# Minibinder edits against the H/ACA complex protein Gar1

The target is Gar1, a protein of the H/ACA RNA-protein complex, from a Nitrososphaeria archaeon. The sequence used here may be one domain of it.

Target sequence: MHLTRVLKTISWTIFKNTKTILFYVAPKITVSRIGILWRIVNNNLVIKCEKVPKLGEIVYDMKLKEVGIVRNVFGPVSQPFIEVKPNTNVQYSLGEVFYIVERAGR

Starting minibinder, 84 residues: MIEVVINKKTGRVVRFILYDDDGEVLIRLDRENMYLNPTASIEEQIRLFKLYASAPLGDIDDAELESAMKPIRFRYVDEAEEAQ

Predicted complex (target, then binder):
Amino acid sequence: MHLTRVLKTISWTIFKNTKTILFYVAPKITVSRIGILWRIVNNNLVIKCEKVPKLGEIVYDMKLKEVGIVRNVFGPVSQPFIEVKPNTNVQYSLGEVFYIVERAGR
Amino acid sequence: MIEVVINKKTGRVVRFILYDDDGEVLIRLDRENMYLNPTASIEEQIRLFKLYASAPLGDIDDAELESAMKPIRFRYVDEAEEAQ
């Protein structure tokens, strides 16, 4: 089988599909601001949110360091809050902005 | 005083109400207007309501607010009573 002849016929189809297929899907990563550290209560972070993450989502600081996980979402729908259980040995300050990282495709 | 209104058929919270010492409503959060994790225990949901309620009331000092939040009263309702 002559690979070159097959590739020429396939390469028009594969070139169309290779632009599609060789559009290698690197994971799209979107960093979204969720809100600010408003209070620390019983070693949990209470974040005043403008964007509400899901339960169990990892929360990041501005340097994309993992701070903790979302344990609760609460408060009025017009001004939501979350409670984050922080990881050990993580530093944070009142008023600090936090983020989530979203990946395309789940 | 915190009043917790619960649907007696489903066991779900219908609303939280915080009253001051004179019986006036300070905060009312109805189920349709709040984030509520229905898998959380009632005790946990009360804790979260207290956590929210302690924040935005600039007219009330912390001690008065803390005193108002100590008593907890439950009211069980059916679906016809939920709007009341």
């Amino acid at each position: 089988m002559h690979l070159t002849r097959v590739l020429k016929t396939i390469s028009w189809t594969i070139f169309k599909n290779t632009k599609t297929i060789l559009f290698y899907v690197a994971p799209k990563i979107t960093v979204s601001r969720i809100g600010i550290l408003w209070r620390i209560v019983n070693n949990n972070l209470v974040i005043k949110c403008e964007k509400v993450p899901k339960l169990g989502e990892i929360v990041y600081d501005m340097k994309l360091k993992e701070v903790g996980i979302v344990r609760n979402v609460f408060g009025p729908v017009s001004q939501p809050f979350i409670e984050v259980k922080p990881n050990t040995n993580v530093q944070y300050s009142l008023g600090e902005v936090f983020y989530i990282v979203e990946r395309a495709g789940r | 005083m915190i009043e917790v209104v619960i649907n007696k058929k489903t066991g779900r919270v219908v609303r939280f109400i915080l009253y001051d010492d004179d019986g006036e409503v300070l905060i009312r959060l109805d189920r349709e207007n709040m984030y509520l994790n229905p898998t959380a225990s009632i005790e946990e949901q009360i804790r979260l309501f207290k956590l929210y309620a302690s924040a935005p009331l600039g007219d009330i000092d912390d001690a008065e607010l803390e005193s108002a939040m100590k008593p907890i009263r439950f009211r069980y309702v059916d679906e016809a009573e939920e709007a009341q």

The site on the target spans strands and adjoining loops. The strands present nonpolar W38, V41, V46, V73, F74 and F81 alongside polar R39, K48, N72 and E83, while the loops supply V52, L55, G75, P76, V77 and P80.

All structures and binding effects described here are computed predictions, not measurements. Each design is built from the best one so far, called the reference, and compared with it.

## Design 1: L48E

Binder L48, in helix 1, rests against target N72 and F74. The predicted outcome of L48E is a greatly destabilized complex. No reliable binding pose emerges, probably because a carboxylate is costly to strip of water and cannot replace leucine against an aromatic ring. The starting design remains the reference.

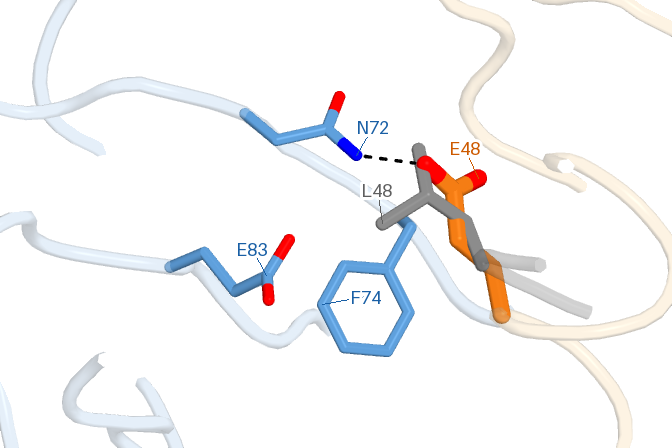
L48E near target N72, F74 and E83, with the old side chain in gray, the new one in orange and target residues in blue. In every panel, a dashed line is a polar contact in that particular model; a bond that most other predictions lack is treated as absent in the text.

## Design 2: M34Q

Binder loop residue M34 only grazes target G75, P76 and V77. Carrying M34Q, the binder forms a predicted interaction that roughly matches that of the reference. Glutamine brushes the same residues, suggesting that neither side chain contributes much. The edit is not kept.

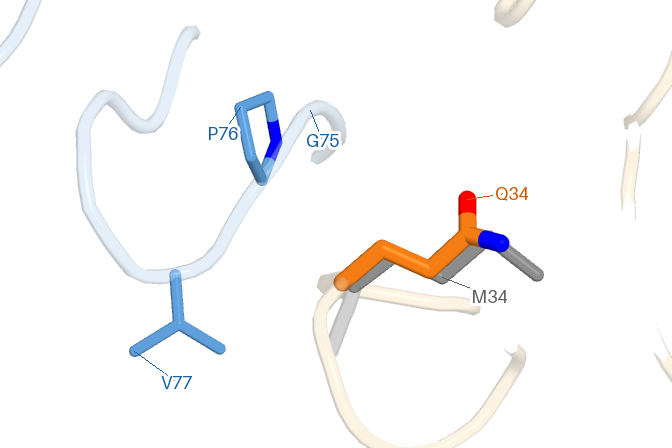
M34Q beside target G75, P76 and V77.

## Design 3: N37F, E44T, L51H and A55F

Binder N37 lightly touches target L55, and binder E44 hydrogen-bonds to target N72 while lying near the like charge of E83. Further along helix 1, L51 covers target V41, V46 and F74, and A55 meets target W38. Per the model, these four edits probably impair recognition severely, and they are dropped.

The variant has no dependable pose. A polar histidine on the nonpolar patch or a bulky phenylalanine against the tryptophan could be responsible, but the effects cannot be separated.

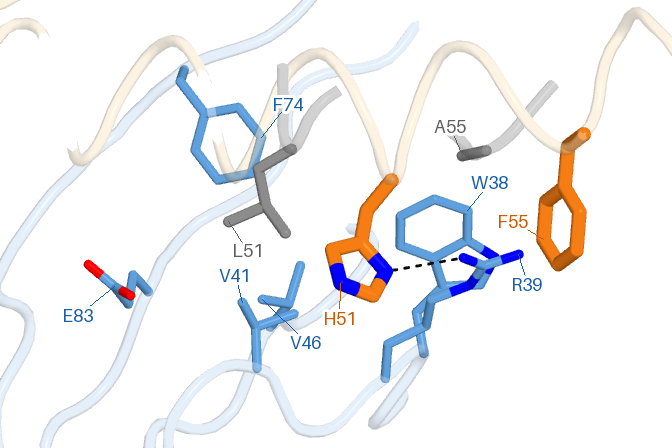
L51H and A55F with target W38, R39, V41, V46, F74 and E83.

## Design 4: N33A, L51A and S54H

Binder N33 shares a backbone hydrogen bond with target V77, binder L51 fills the nonpolar patch, and binder S54 hydrogen-bonds to target R39. Taken together, the edits appear to strongly disfavor predicted binding, so the reference stands. The binder cannot be placed with confidence. Alanine may be too short to reach the patch, although the other edits could also contribute.

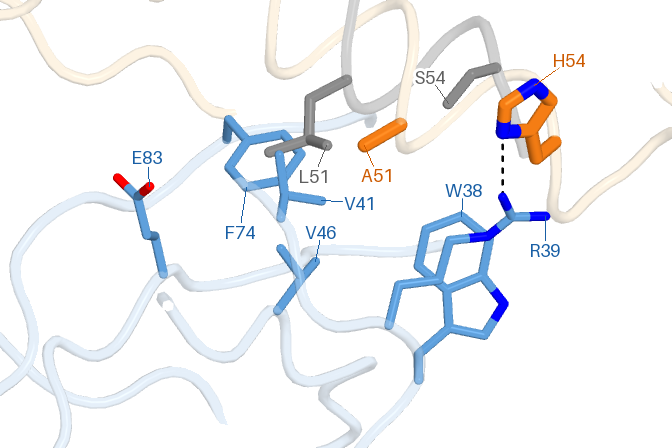
L51A and S54H near target W38, R39, V41, V46 and F74.

## Design 5: E44Q, L48F and L51S

These positions line one face of binder helix 1: E44 bonds to target N72, and both leucines touch target F74. The computed outcome is a heavily destabilized complex, and the edits are discarded. There is no trustworthy pose to inspect. Serine plausibly gives up nonpolar contact while phenylalanine crowds its neighbors, but neither is tested alone.

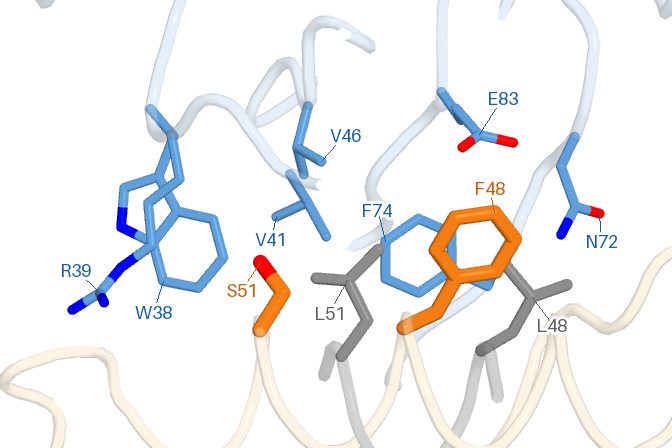
L51S and L48F with target V41, V46, N72 and F74.

## Design 6: L48W

Binder L48, which lies against target N72 and F74, becomes tryptophan. With L48W, the modelled interaction is far weaker than that of the reference, which stays in place.

The new ring contacts target F74 and G75 but not N72. Binder E44 loses its bond to target N72 and its proximity to E83, and binder Y52 leaves target G75. The indole seems too large to fit without disturbing the surrounding contacts.

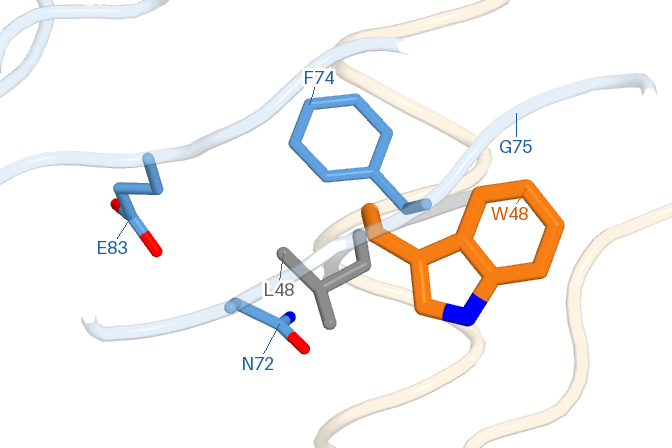
L48W among target N72, F74, G75 and E83.

## Design 7: Y35H, E44Q and L51Y

Binder loop residue Y35 nestles among target V52, V73, F74, V77 and P80, with a backbone hydrogen bond to G75. Binder E44 bonds to target N72, and binder L51 covers target V41, V46 and F74. The model indicates that this combination probably impairs recognition, and it is not adopted.

On the binder, H35 keeps the backbone bond but loses target V52, Q44 makes no lasting contact, Y51 loses target V46, and Y52 parts from target G75. Any of these losses may contribute.

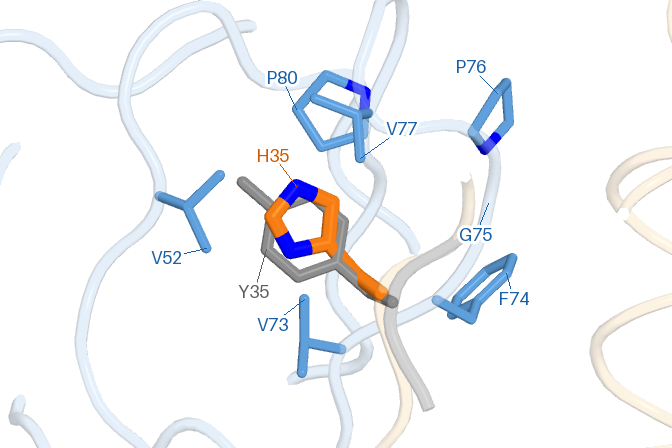
Y35H with target V52, V73, F74, G75, P76, V77 and P80.

## Design 8: L29F, Y35P, E44Y and L51I

Binder L29, in strand 3, touches target P76. Binder Y35 lies along the target loop around G75, binder E44 bonds to target N72, and binder L51 sits on the nonpolar patch. As a group, the edits appear to sharply disfavor computed binding and are set aside.

No credible pose is found. Proline is one suspect, since it removes both the aromatic ring and the backbone NH at position 35, but this design cannot assign blame to any one edit.

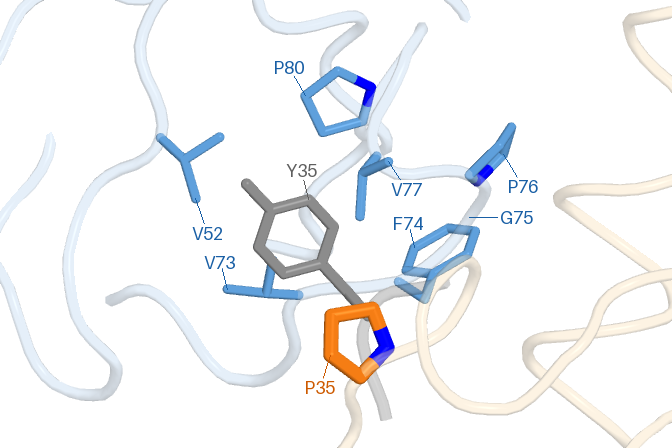
Y35P, laid onto the reference pose, with target V52, V73, F74, G75, V77 and P80.

## Design 9: Y52N

Binder Y52, in helix 1, lies across target F74, G75, P76 and F81. In the prediction, Y52N leaves the complex about as stable as before. Asparagine retains target F74 and G75 and gives up P76 and F81, so the ring's longer reach seems dispensable here. The reference keeps its tyrosine.

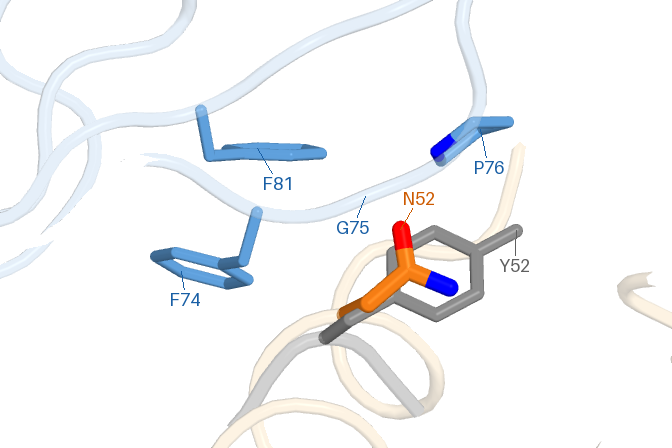
Y52N against target F74, G75, P76 and F81.

## Design 10: L29F

Binder L29 leans on target P76. Carrying L29F alone, the binder is expected to interact more weakly than the reference does, so leucine stays.

Phenylalanine touches target G75 as well as P76, and binder L51 and G58 gain backbone hydrogen bonds to target R39, while binder Y52 loses target G75. The ring may nudge the interface out of its preferred fit, but the contacts do not clearly explain the decline.

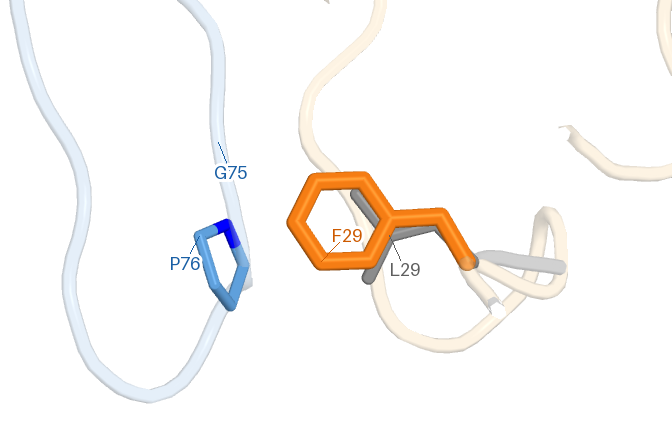
L29F next to target G75 and P76.

## Design 11: L51K

Binder L51 is seated on target V41, V46 and F74. Per the model, L51K probably impairs recognition by a wide margin, and it is dropped. No convincing pose remains. The likely cause is a charge placed on nonpolar side chains that cannot replace its surrounding water. This fits the earlier combinations containing histidine or serine here.

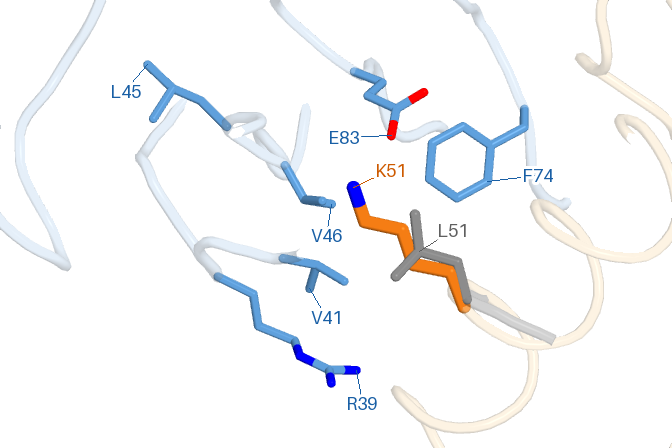
L51K, laid onto the reference pose, with target R39, V41, L45, V46, F74 and E83.

## Design 12: P71K

Binder P71 sits in a loop with no persistent target contact. Taken on its own, P71K appears neutral for predicted binding. Lysine does not engage the target either, which probably explains why the added charge matters little. The reference is unchanged.

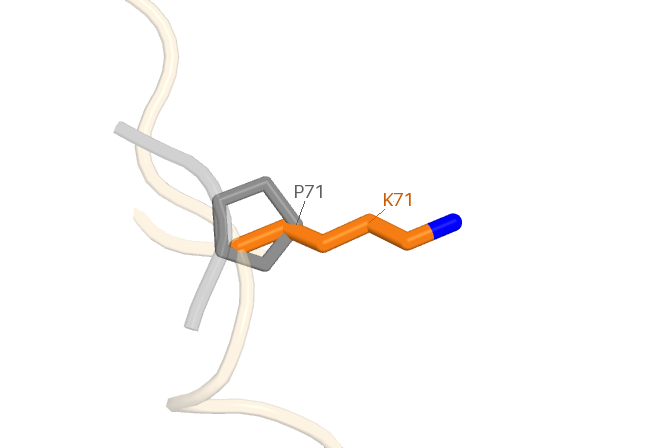
P71K, with no target residue near enough to be drawn.

## Design 13: L51I

Binder L51, on target V41, V46 and F74, is exchanged for its isomer. The predicted outcome of L51I is a more stable complex, and this design becomes the reference.

Isoleucine touches the same residues, so the contacts alone do not explain the gain. Branching closer to the backbone may fit the patch more snugly at the same size and hydrophobicity. The edit was also present in design 8, where its companions evidently masked its value.

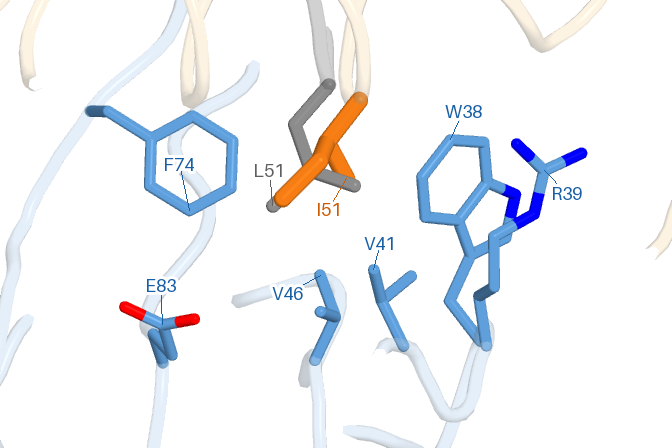
L51I with target W38, R39, V41, V46, F74 and E83.

## Design 14: A40N, G58E and D78P

All three positions lie in binder loops. A40 and D78 have no sustained target contact, while G58 makes a backbone hydrogen bond to target R39 in the current reference. Carrying these edits, the binder forms a stronger modelled interaction, and all three join L51I in the new reference.

Binder N40 now hydrogen-bonds to target N72, and binder E58 bonds to target W38 in place of R39. Binder P78 stays out of contact. The new polar links plausibly help, though no edit is isolated.

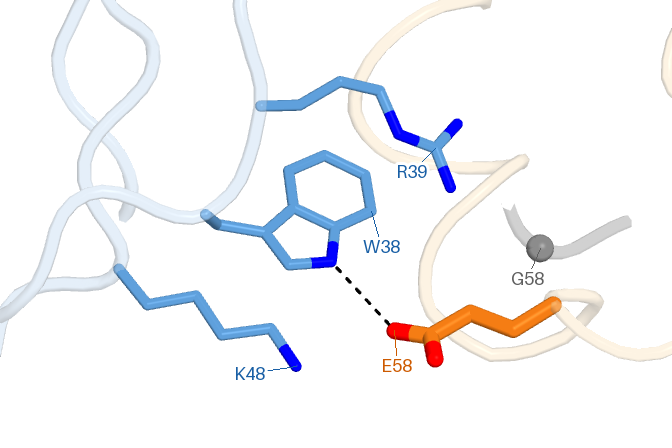
G58E near target W38, R39 and K48.

## Design 15: R31K, N33D, S54R and D62P

Binder N33 pairs through its backbone with target V77, and binder S54 bonds to target R39. Binder R31, in a loop, and D62, in helix 2, make no regular contact. According to the model, the set probably enhances recognition, and it is carried forward as the reference.

Binder D33 preserves the backbone bond, while K31 and P62 remain off the interface. Binder R54 lies against target W38, despite the like charge of nearby R39. Binder Y35 also gains target P76, and binder L29 loses target G75. Arginine often sits well on a tryptophan ring, which may help here, but the gain belongs to the whole set.

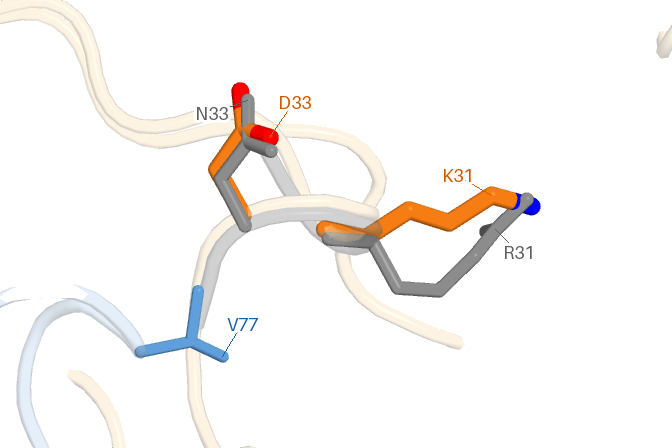
N33D and R31K near target V77.

## Design 16: R47M, Y52F and R54K

In binder helix 1, R47 forms a salt bridge with target E83, Y52 spans target F74, G75, P76 and F81, and R54 rests on target W38. Together, the edits appear to greatly disfavor predicted binding, and none is kept.

Binder M47 lacks the salt bridge and merely skims target N42. Binder K54 loses target W38 but stays near R39, whereas binder F52 keeps the tyrosine's contacts. Binder E44 and L48 also let go of target N72, and binder Y35 of target P76. Removal of the arginines seems the likeliest explanation, though this is not tested separately.

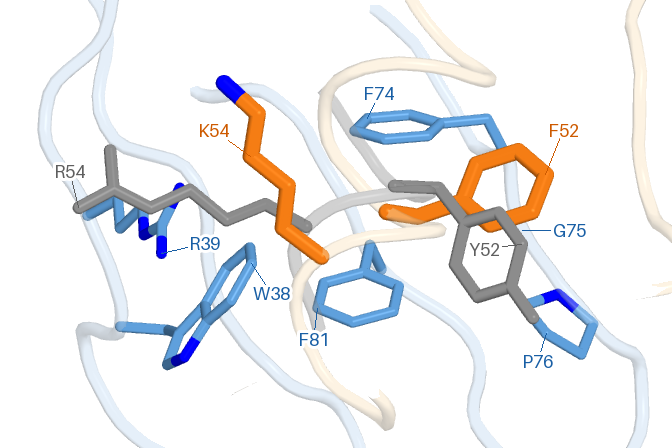
Y52F and R54K with target W38, R39, F74, G75, P76 and F81.

## Design 17: D33L, N37Q and I51F

Binder D33 holds the backbone bond to target V77, binder N37 grazes target L55, and binder I51 covers target V41, V46 and F74. The computed outcome is a much less stable complex, so the reference holds.

Binder L33 keeps its backbone bond, and Q37 gains a hydrogen bond to the backbone of target V73. Binder F51 reaches target W38 and R39 as well as the valines, but leaves F74. The pose shifts, separating binder E44 and L48 from target N72 and binder R54 from target W38. The larger ring may lever the helix out of place, although the other edits could share responsibility.

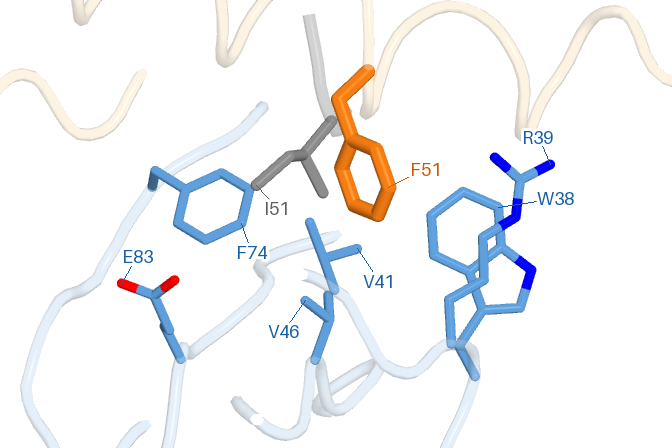
I51F among target W38, R39, V41, V46, F74 and E83.

## Design 18: Y35F, N37D and E44S

Binder Y35 contacts target V52, V73, F74, P76, V77 and P80 and bonds to G75. Binder N37 brushes target L55, and binder E44 bonds to target N72. With these edits, the predicted interaction is weaker than that of the reference, and they are not adopted.

Binder F35 loses target V52 while keeping its other partners, and binder D37 still skims target L55. Binder S44 has no stable contact, and binder R54 leaves target W38. The missing tyrosine hydroxyl and the shorter reach at position 44 may both matter.

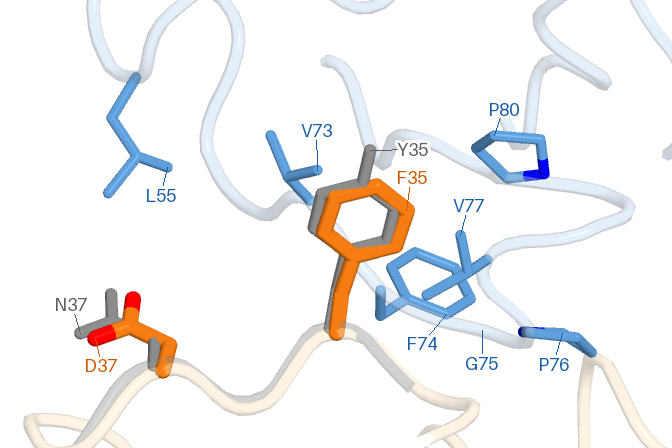
Y35F and N37D with target L55, V73, F74, G75, P76, V77 and P80.

## The resulting binder

The best overall is design 15, which carries R31K, N33D, A40N, L51I, S54R, G58E, D62P and D78P. It is predicted to bind far better than the starting design, and its interface is modelled with confidence.

Final sequence: MIEVVINKKTGRVVRFILYDDDGEVLIRLDKEDMYLNPTNSIEEQIRLFKIYARAPLEDIDPAELESAMKPIRFRYVPEAEEAQ

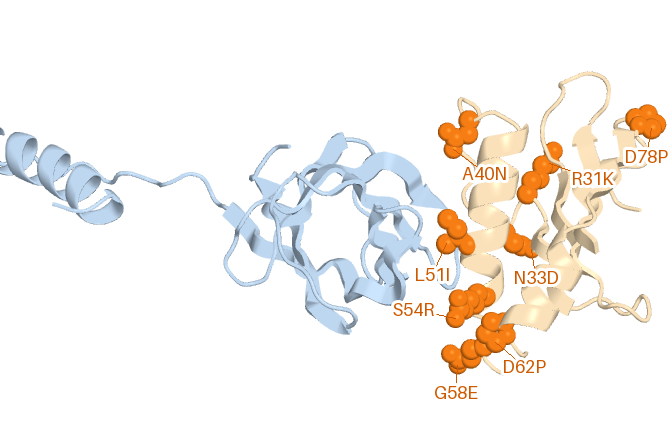
The whole final complex, with the target in pale blue, the binder in pale orange and side chains that differ from the start as orange spheres.

## What Gar1 wants from a binder

The predictions favor medium-sized aliphatic side chains on binder helix 1: leucine at 48 against target N72 and F74, and isoleucine at 51 against target V41, V46 and F74. Glutamate or tryptophan at 48 and lysine at 51 are strongly disfavored. Small, polar or aromatic residues at 51 also fare poorly, though only tested in combinations. At binder position 29, leucine is preferred to phenylalanine.

Around this core, the favored binder keeps Y35 on the target loop, with backbone bonds from positions 33 and 35 to target V77 and G75. It offers N40 and E44 to target N72, R47 to target E83, and R54 and a small A55 to target W38. These preferences come from grouped edits and are less certain. The substitutions tried alone at binder positions 34, 52 and 71 are tolerated, so the predictions leave more freedom there than at 48 and 51, where added charge or bulk is best avoided.